Swapping residues on a three-helix minibinder against an HpaII family endonuclease

The problem here is a greasy site with polar edges. The target is an HpaII family restriction endonuclease from Sphingobacteriaceae, and the sequence below may be only one domain of it. The binder has to cover aliphatic and aromatic side chains presented by a helix and neighboring strands, while coping with the polar groups and exposed backbone around them. Oily side chains suit the middle, but they must also fit. Every structure and every binding effect described here is computed; nothing has been measured.

Target sequence: MYIFVTMLQGLKALYIVIRNGEAICFETNLRAFVRKFEEIEGESRNFDFFYRKFKRERLFKLTLSGKEYTFQKLL

Starting binder, a 78-residue minibinder: SIEELFDRAIELAEEFAEEGGGDPDKMEEAGGLFAATIILYKHIQRMKAEKDADEERIRQYEKAFRRAVRLFVEVVLS

Modelled complex:
């Protein structure tokens, strides 16, 4: 349990994207989050876009390929 | 219920830790998924406690929580 407790104490955020009431993907690392979402949505934005956007907003929406996605940073 | 599922996830995490965990890669993956489980659960409970709780958004996050738990279980038991 100590390893998991230490990892939890160092956590900064959970990044999640929701569409049509479903979580499409989530990760605790922004680079991993962006890579995973790019695999799902080919018209996604790059890491720098999400990094700057999440610095300003913990919750925001994007329309990509005619689909509306809601992005949230938790914690 | 997500409360029961969370209890089961905690029990499994404790068993996994008592057994020394897995190799380093398995430990990292399981830890990340367990962290996601904790963060999602905490957020869901916070939303449920709000006076004007958004039931649809709560339902969305409960689905994400269930998925995180399932993935955690799959990694630990692999």
């Amino acid at each position: 349990m100590y390893i998991f407790v230490t990892m939890l104490q160092g956590l900064k955020a959970l990044y999640i994207v929701i569409r049509n009431g479903e979580a499409i993907c989530f990760e605790t690392n922004l680079r991993a989050f962006v890579r995973k979402f790019e695999e799902i949505e080919g018209e996604s934005r790059n890491f720098d876009f999400f990094y700057r956007k999440f610095k300003r907003e913990r919750l925001f929406k994007l329309t990509l390929s005619g689909k509306e996605y809601t992005f949230q940073k938790l914690l | 219920s997500i409360e029961e599922l969370f209890d089961r996830a905690i029990e499994l995490a404790e068993e996994f830790a008592e057994e020394g965990g897995g190799d380093p890669d398995k430990m990292e993956e399981a830890g990340g998924l367990f962290a996601a489980t904790i963060i999602l659960y905490k957020h869901i409970q916070r939303m449920k406690a709000e006076k004007d709780a958004d039931e649809e958004r709560i339902r969305q996050y409960e689905k994400a929580f269930r998925r995180a738990v399932r993935l955690f279980v799959e990694v630990v038991l692999s």

In the starting model, binder helix 2 lays F34, A36, I38, I39, L40 and H43 along the target's hydrophobic surface, mainly F4, L8, L14, F26, L74 and L75. Binder helix 3 adds Q60, Y61, R67 and A68, which meet G21, I16, I18, L74, Q72, F26 and the backbone of A23 and I24. This is the first parent sequence. A variant replaces it only when the text says so.

1. The first variant is R57N/A68L, both on binder helix 3. It is predicted to be deleterious, so the parent sequence stays. In the parent, R57 only grazes the target's L59, T70 and Q72, while A68 sits against target F26. With both swaps the model no longer settles on a reliable pose, so the new contacts can't be read. The shorter N57 and the bulkier L68 could each contribute, and this variant can't separate them.

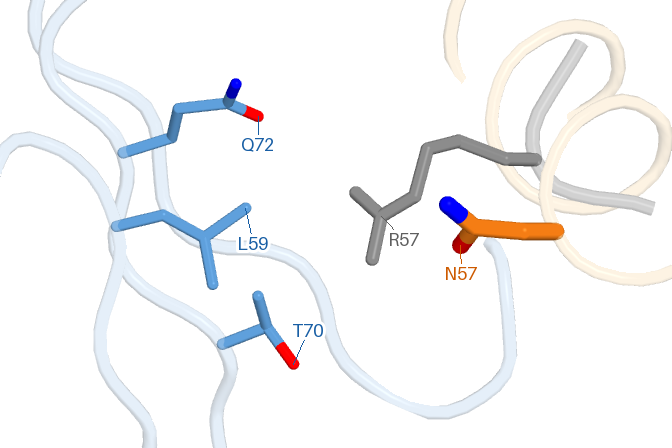
Close-up of R57N, with the old side chain in gray, the new one in orange and target residues L59, T70 and Q72 in blue. Each close-up shows one of several predicted models, with close polar atoms joined by dashes; a bond that most other predictions lack is treated as absent in the text.

2. A17→I enlarges a small side chain on binder helix 1. The calculation calls it neutral, and the swap is not carried forward. A17 has no lasting contact in the parent, whereas I17 reaches target F4. That is a sensible oily pairing, yet it brings no predicted gain; an extra contact is not automatically extra affinity.

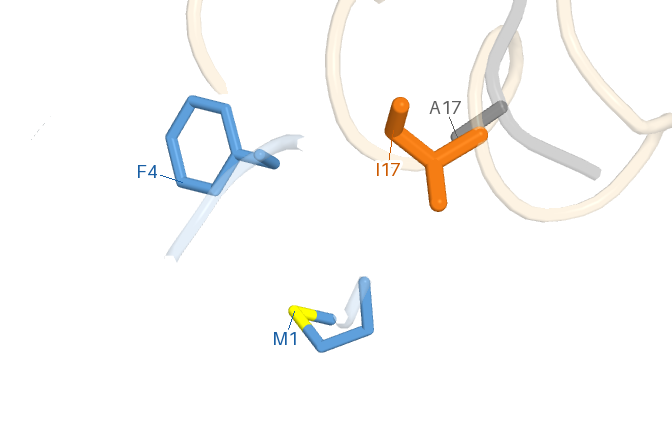
Close-up of A17→I, with target residues M1 and F4.

3. G32→S puts a small polar side chain on binder helix 2. It is predicted to be beneficial and becomes the new parent sequence. G32 comes only marginally near target T28, while S32 forms a hydrogen bond with it. A likely reason is that serine gives this polar spot a partner that glycine, having no side chain, can't offer.

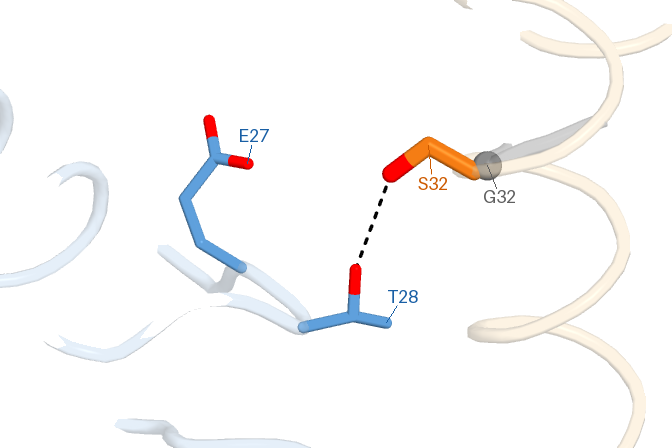
Close-up of G32→S, with target residues E27 and T28.

4. M47→L trades one hydrophobic side chain for another on binder helix 2. Predicted affinity decreases, and the parent sequence is kept. Neither M47 nor L47 has a stable contact with the target, so the interface doesn't explain the loss. An effect within the binder itself is possible, but the contacts can't show it.

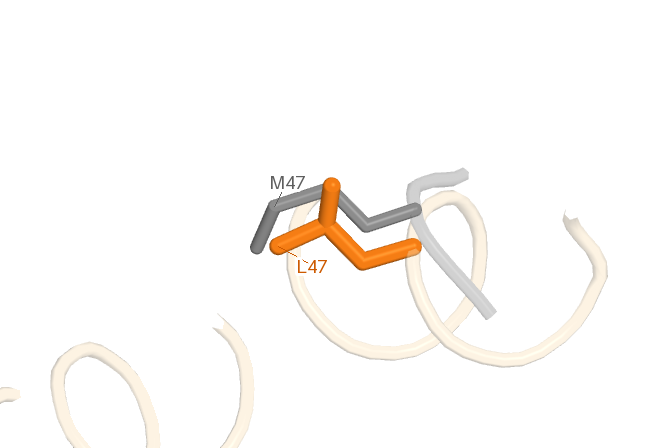
Close-up of M47→L, with no target residue near enough to be drawn.

5. A68→I tests a larger, branched side chain on binder helix 3. It is strongly disfavored by the calculation, and A68 stays. In the parent, A68 rests against target F26; with I68 there is no dependable pose left to read. The likely problem is size: alanine lets the helix sit close to F26, and isoleucine may not. That fits the earlier variant carrying A68→L, although R57 also changed there.

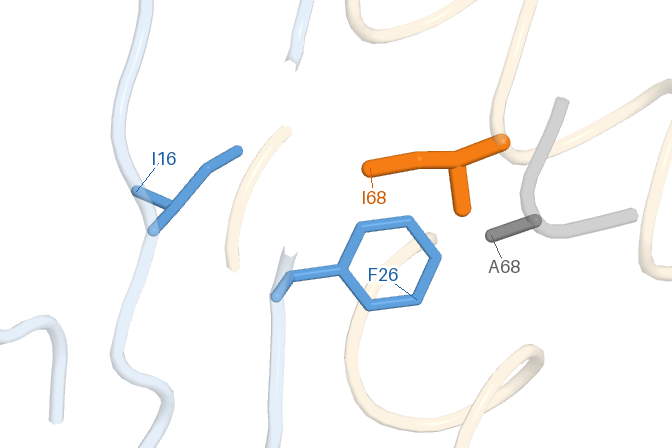
Close-up of A68→I, with target residues I16 and F26.

6. E18→F/I39→F adds an aromatic ring on binder helix 1 and another on helix 2. The pair is predicted to be deleterious and is dropped. E18 has no steady partner on the target, but I39 nestles among L14, L74 and L75. The modelled pose becomes unreliable with both rings present. Crowding at position 39 is a plausible cause, but the two swaps aren't separated here.

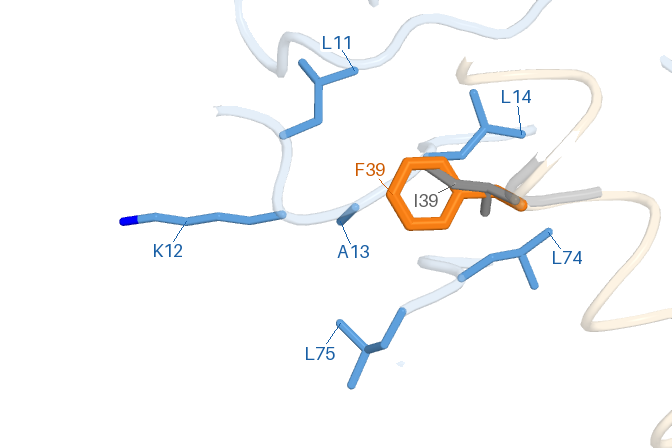
Close-up of I39→F, with target residues L11, K12, A13, L14, L74 and L75.

7. Y61→R replaces an aromatic side chain on binder helix 3 with a charged one. Predicted affinity falls sharply, and the parent sequence stands. Y61 does two jobs: it lies against target I16, I18 and L74, and it hydrogen-bonds to Q72. No trustworthy pose remains with R61. Arginine is long enough to reach, but its positive charge probably sits poorly among these aliphatic side chains.

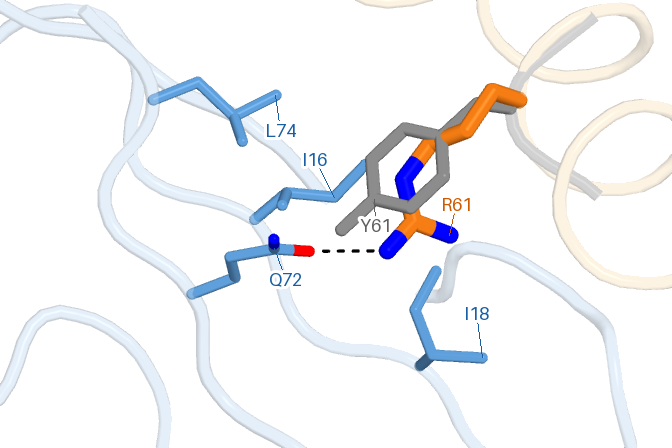
Close-up of Y61→R, with target residues I16, I18, Q72 and L74.

8. I39→L keeps position 39 on binder helix 2 aliphatic and nearly the same size. Even so, the calculation disfavors it, and I39 is retained. The isoleucine touches target L14, L74 and L75; L39 keeps L14 and L75, picks up A13 and loses L74. Since the two side chains are equally oily, the difference is probably one of shape, with isoleucine's branching the better match.

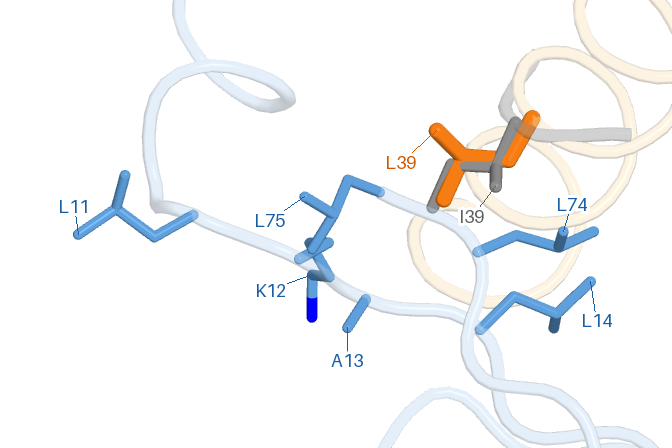
Close-up of I39→L, with target residues L11, K12, A13, L14, L74 and L75.

9. E18→L removes a negative charge from binder helix 1 and puts in a hydrophobic side chain. The predicted effect is neutral, and the parent sequence is unchanged. Neither E18 nor L18 holds a stable contact with the target. With nothing to grip, the added greasiness appears to buy nothing.

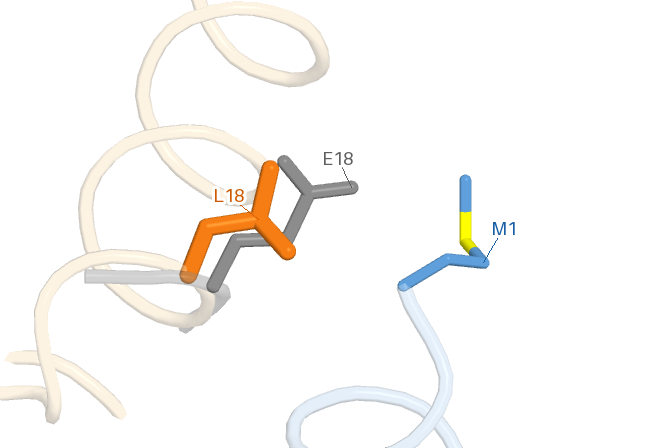
Close-up of E18→L, with target residue M1.

10. R67→Q shortens a side chain on binder helix 3 and removes its charge. It comes out about even with the parent sequence, which is kept. R67 rests on target A23 and hydrogen-bonds to that residue's backbone; Q67 has no lasting contact at all. The calculation therefore seems to place little weight on this hydrogen bond, visible as it is in the model.

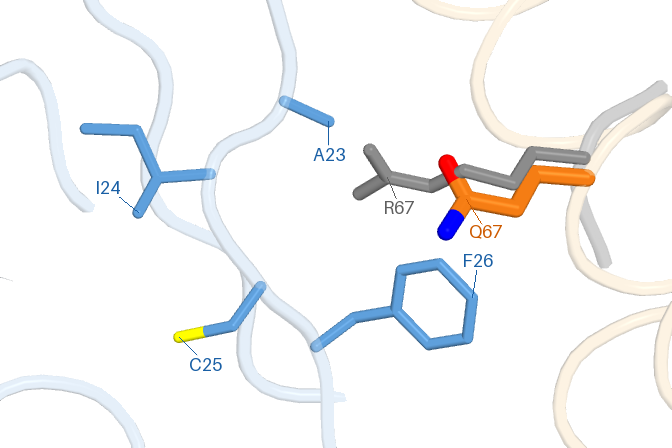
Close-up of R67→Q, with target residues A23, I24, C25 and F26.

11. F34→Y/I39→F changes two neighbors along binder helix 2. The pair is predicted to be strongly deleterious, and neither swap is kept. F34 makes only light contact with target L8 in this parent, while I39 is well buried against L14, L74 and L75. The variant gives no firm pose. Tyrosine adds a polar hydroxyl and phenylalanine adds bulk, but the blame can't be divided between them.

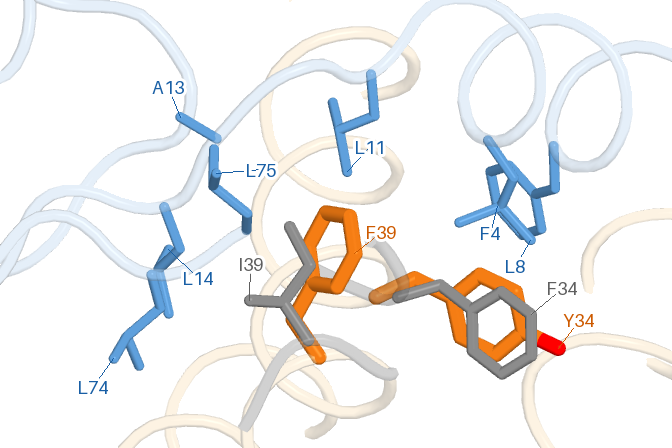
Close-up of F34→Y/I39→F, with target residues F4, L8, L11, A13, L14, L74 and L75.

12. L40→A trims a side chain on binder helix 2. It costs a great deal of predicted affinity, so L40 remains. The leucine covers target L14, and once it is cut back to alanine the pose can no longer be trusted. The simplest inference is lost hydrophobic surface: alanine is too small to fill the space leucine occupies.

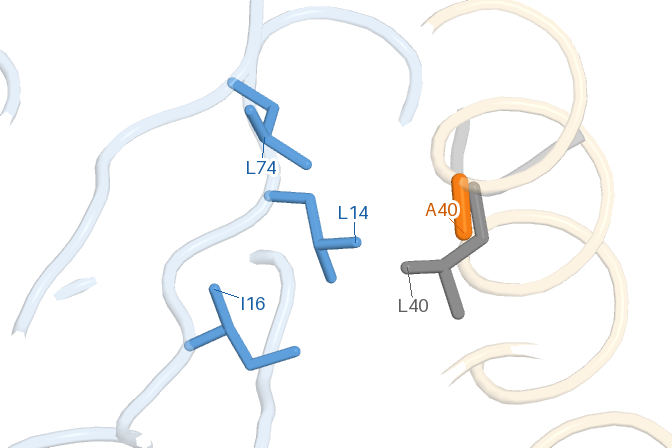
Close-up of L40→A, with target residues L14, I16 and L74.

13. Q60→I turns a polar side chain on binder helix 3 into a branched aliphatic one. The calculation favors it by a wide margin, and it becomes the new parent sequence. Q60 touches only target G21, whereas I60 meets I18, G21 and E22. I18 is the telling addition, because isoleucine can bury oily surface against it without having to hide glutamine's polar amide.

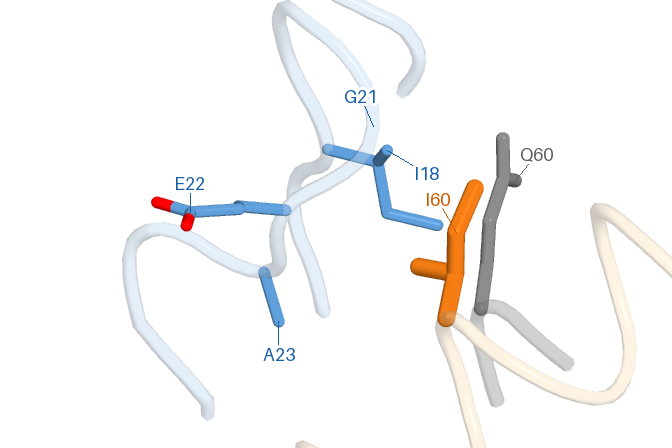
Close-up of Q60→I, with target residues I18, G21, E22 and A23.

14. M27→I/E29→K changes two positions near the start of binder helix 2. Together they are predicted to be beneficial, and both are carried into the new parent sequence. M27 makes slight contact with target I3, and I27 rests on it more fully. Position 29 has no steady target contact before or after. Binder A17, itself unchanged, now touches F4. The better aliphatic match at I3 may help, but E29→K was never tested alone and could matter too.

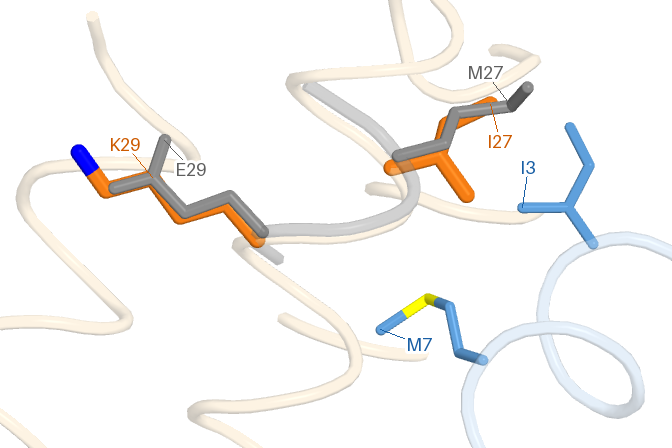
Close-up of M27→I/E29→K, with target residues I3 and M7.

15. I39→W places the largest aromatic side chain at position 39 on binder helix 2. It is strongly disfavored by the calculation, and the parent sequence holds. In this parent, I39 touches target L11, A13, L14, L74 and L75. W39 keeps L11, L14 and L75 and gains K12, but loses A13 and L74, and binder A36 lets go of L14. The ring system is probably too big for a space that isoleucine fills neatly.

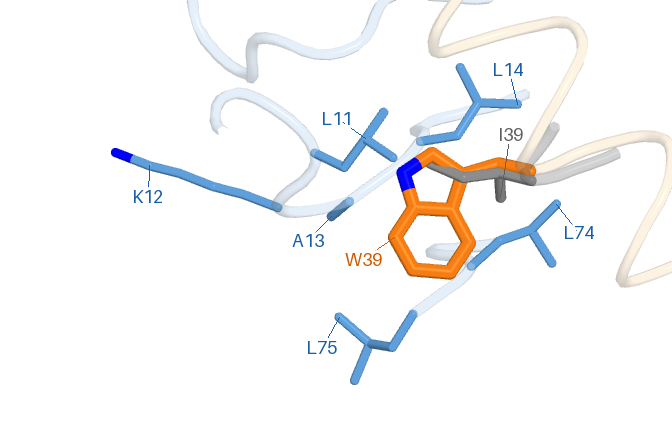
Close-up of I39→W, with target residues L11, K12, A13, L14, L74 and L75.

16. A36→P puts a proline in the middle of binder helix 2. Predicted affinity decreases, and A36 is kept. The new residue still touches target L14 and F26 and even adds T28. Around it, though, S32 loses its hydrogen bond to T28, A35 loses L11 and I39 loses A13. Proline can't supply the backbone N–H that a helix normally uses, so a disturbed helix is a reasonable explanation.

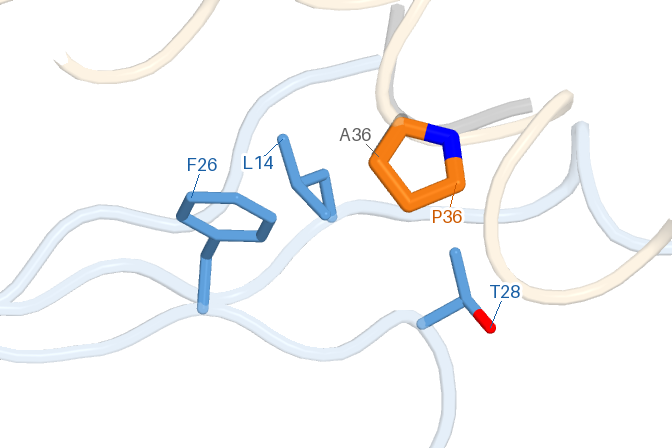
Close-up of A36→P, with target residues L14, F26 and T28.

17. G20→L fills a glycine position in the loop after binder helix 1. It is predicted to be strongly deleterious and is not carried forward. G20 comes only just within reach of target I3, and L20 has no stable contact. Binder A30 and F72 gain F4, but F16 and F34 both lose M7 and I39 loses L11. Leucine is far bulkier than glycine, so the loop may have to shift, taking the neighboring contacts with it.

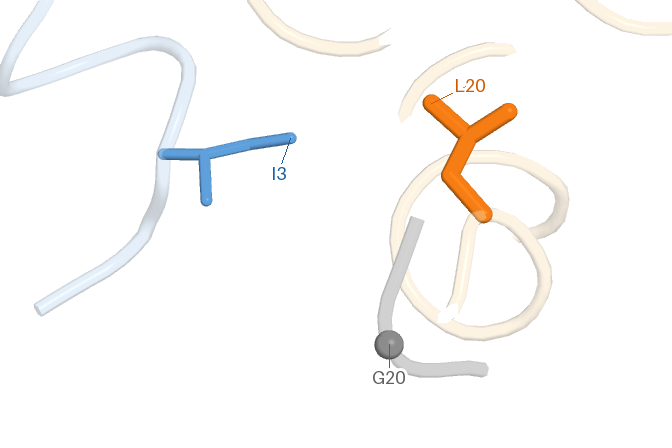
Close-up of G20→L, with the old binder laid onto the new pose and target residue I3 drawn.

The best design overall is the parent sequence left standing after that last variant. It carries G32→S, Q60→I and M27→I/E29→K, and the calculation favors it over the starting binder by a wide margin.

Final binder: SIEELFDRAIELAEEFAEEGGGDPDKIEKAGSLFAATIILYKHIQRMKAEKDADEERIRIYEKAFRRAVRLFVEVVLS

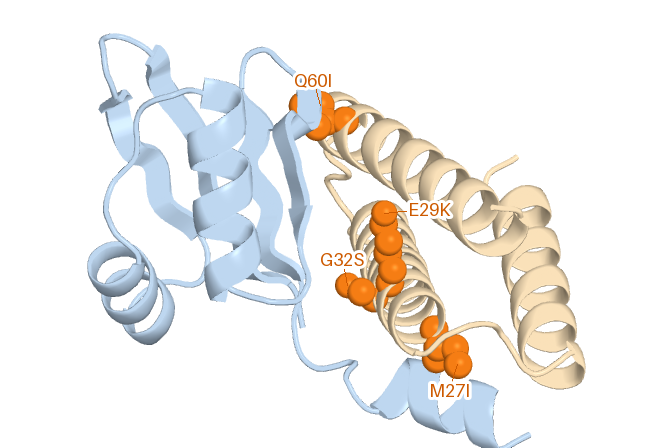
The whole final complex, with the target in pale blue, the binder in pale orange and the side chains that differ from the start as orange spheres.

What do the predictions say this target wants? Above all, a closely fitted hydrophobic face on binder helix 2. Position 39 favors isoleucine: leucine and tryptophan each do worse alone, and phenylalanine appears only in losing pairs. Position 40 needs leucine's bulk over L14, and position 36 does better with alanine than with helix-breaking proline. On helix 3, position 60 favors a branched aliphatic side chain near I18, position 61 favors tyrosine over arginine, and position 68 should stay small beside F26.

At the edges, serine at 32 suits T28. Isoleucine at 27 looks suitable for I3, though its share of the gain is unproven because E29→K came with it. Arginine at 67 looks dispensable despite its hydrogen bond to the backbone of A23, and helix 1 positions 17 and 18 tolerate the single aliphatic swaps tried. Avoid bulk at the loop glycine, G20. Leave M47 alone as well, even though its contacts don't say why. The predictions favor matching shape and polarity at each spot over simply adding size or counting new contacts.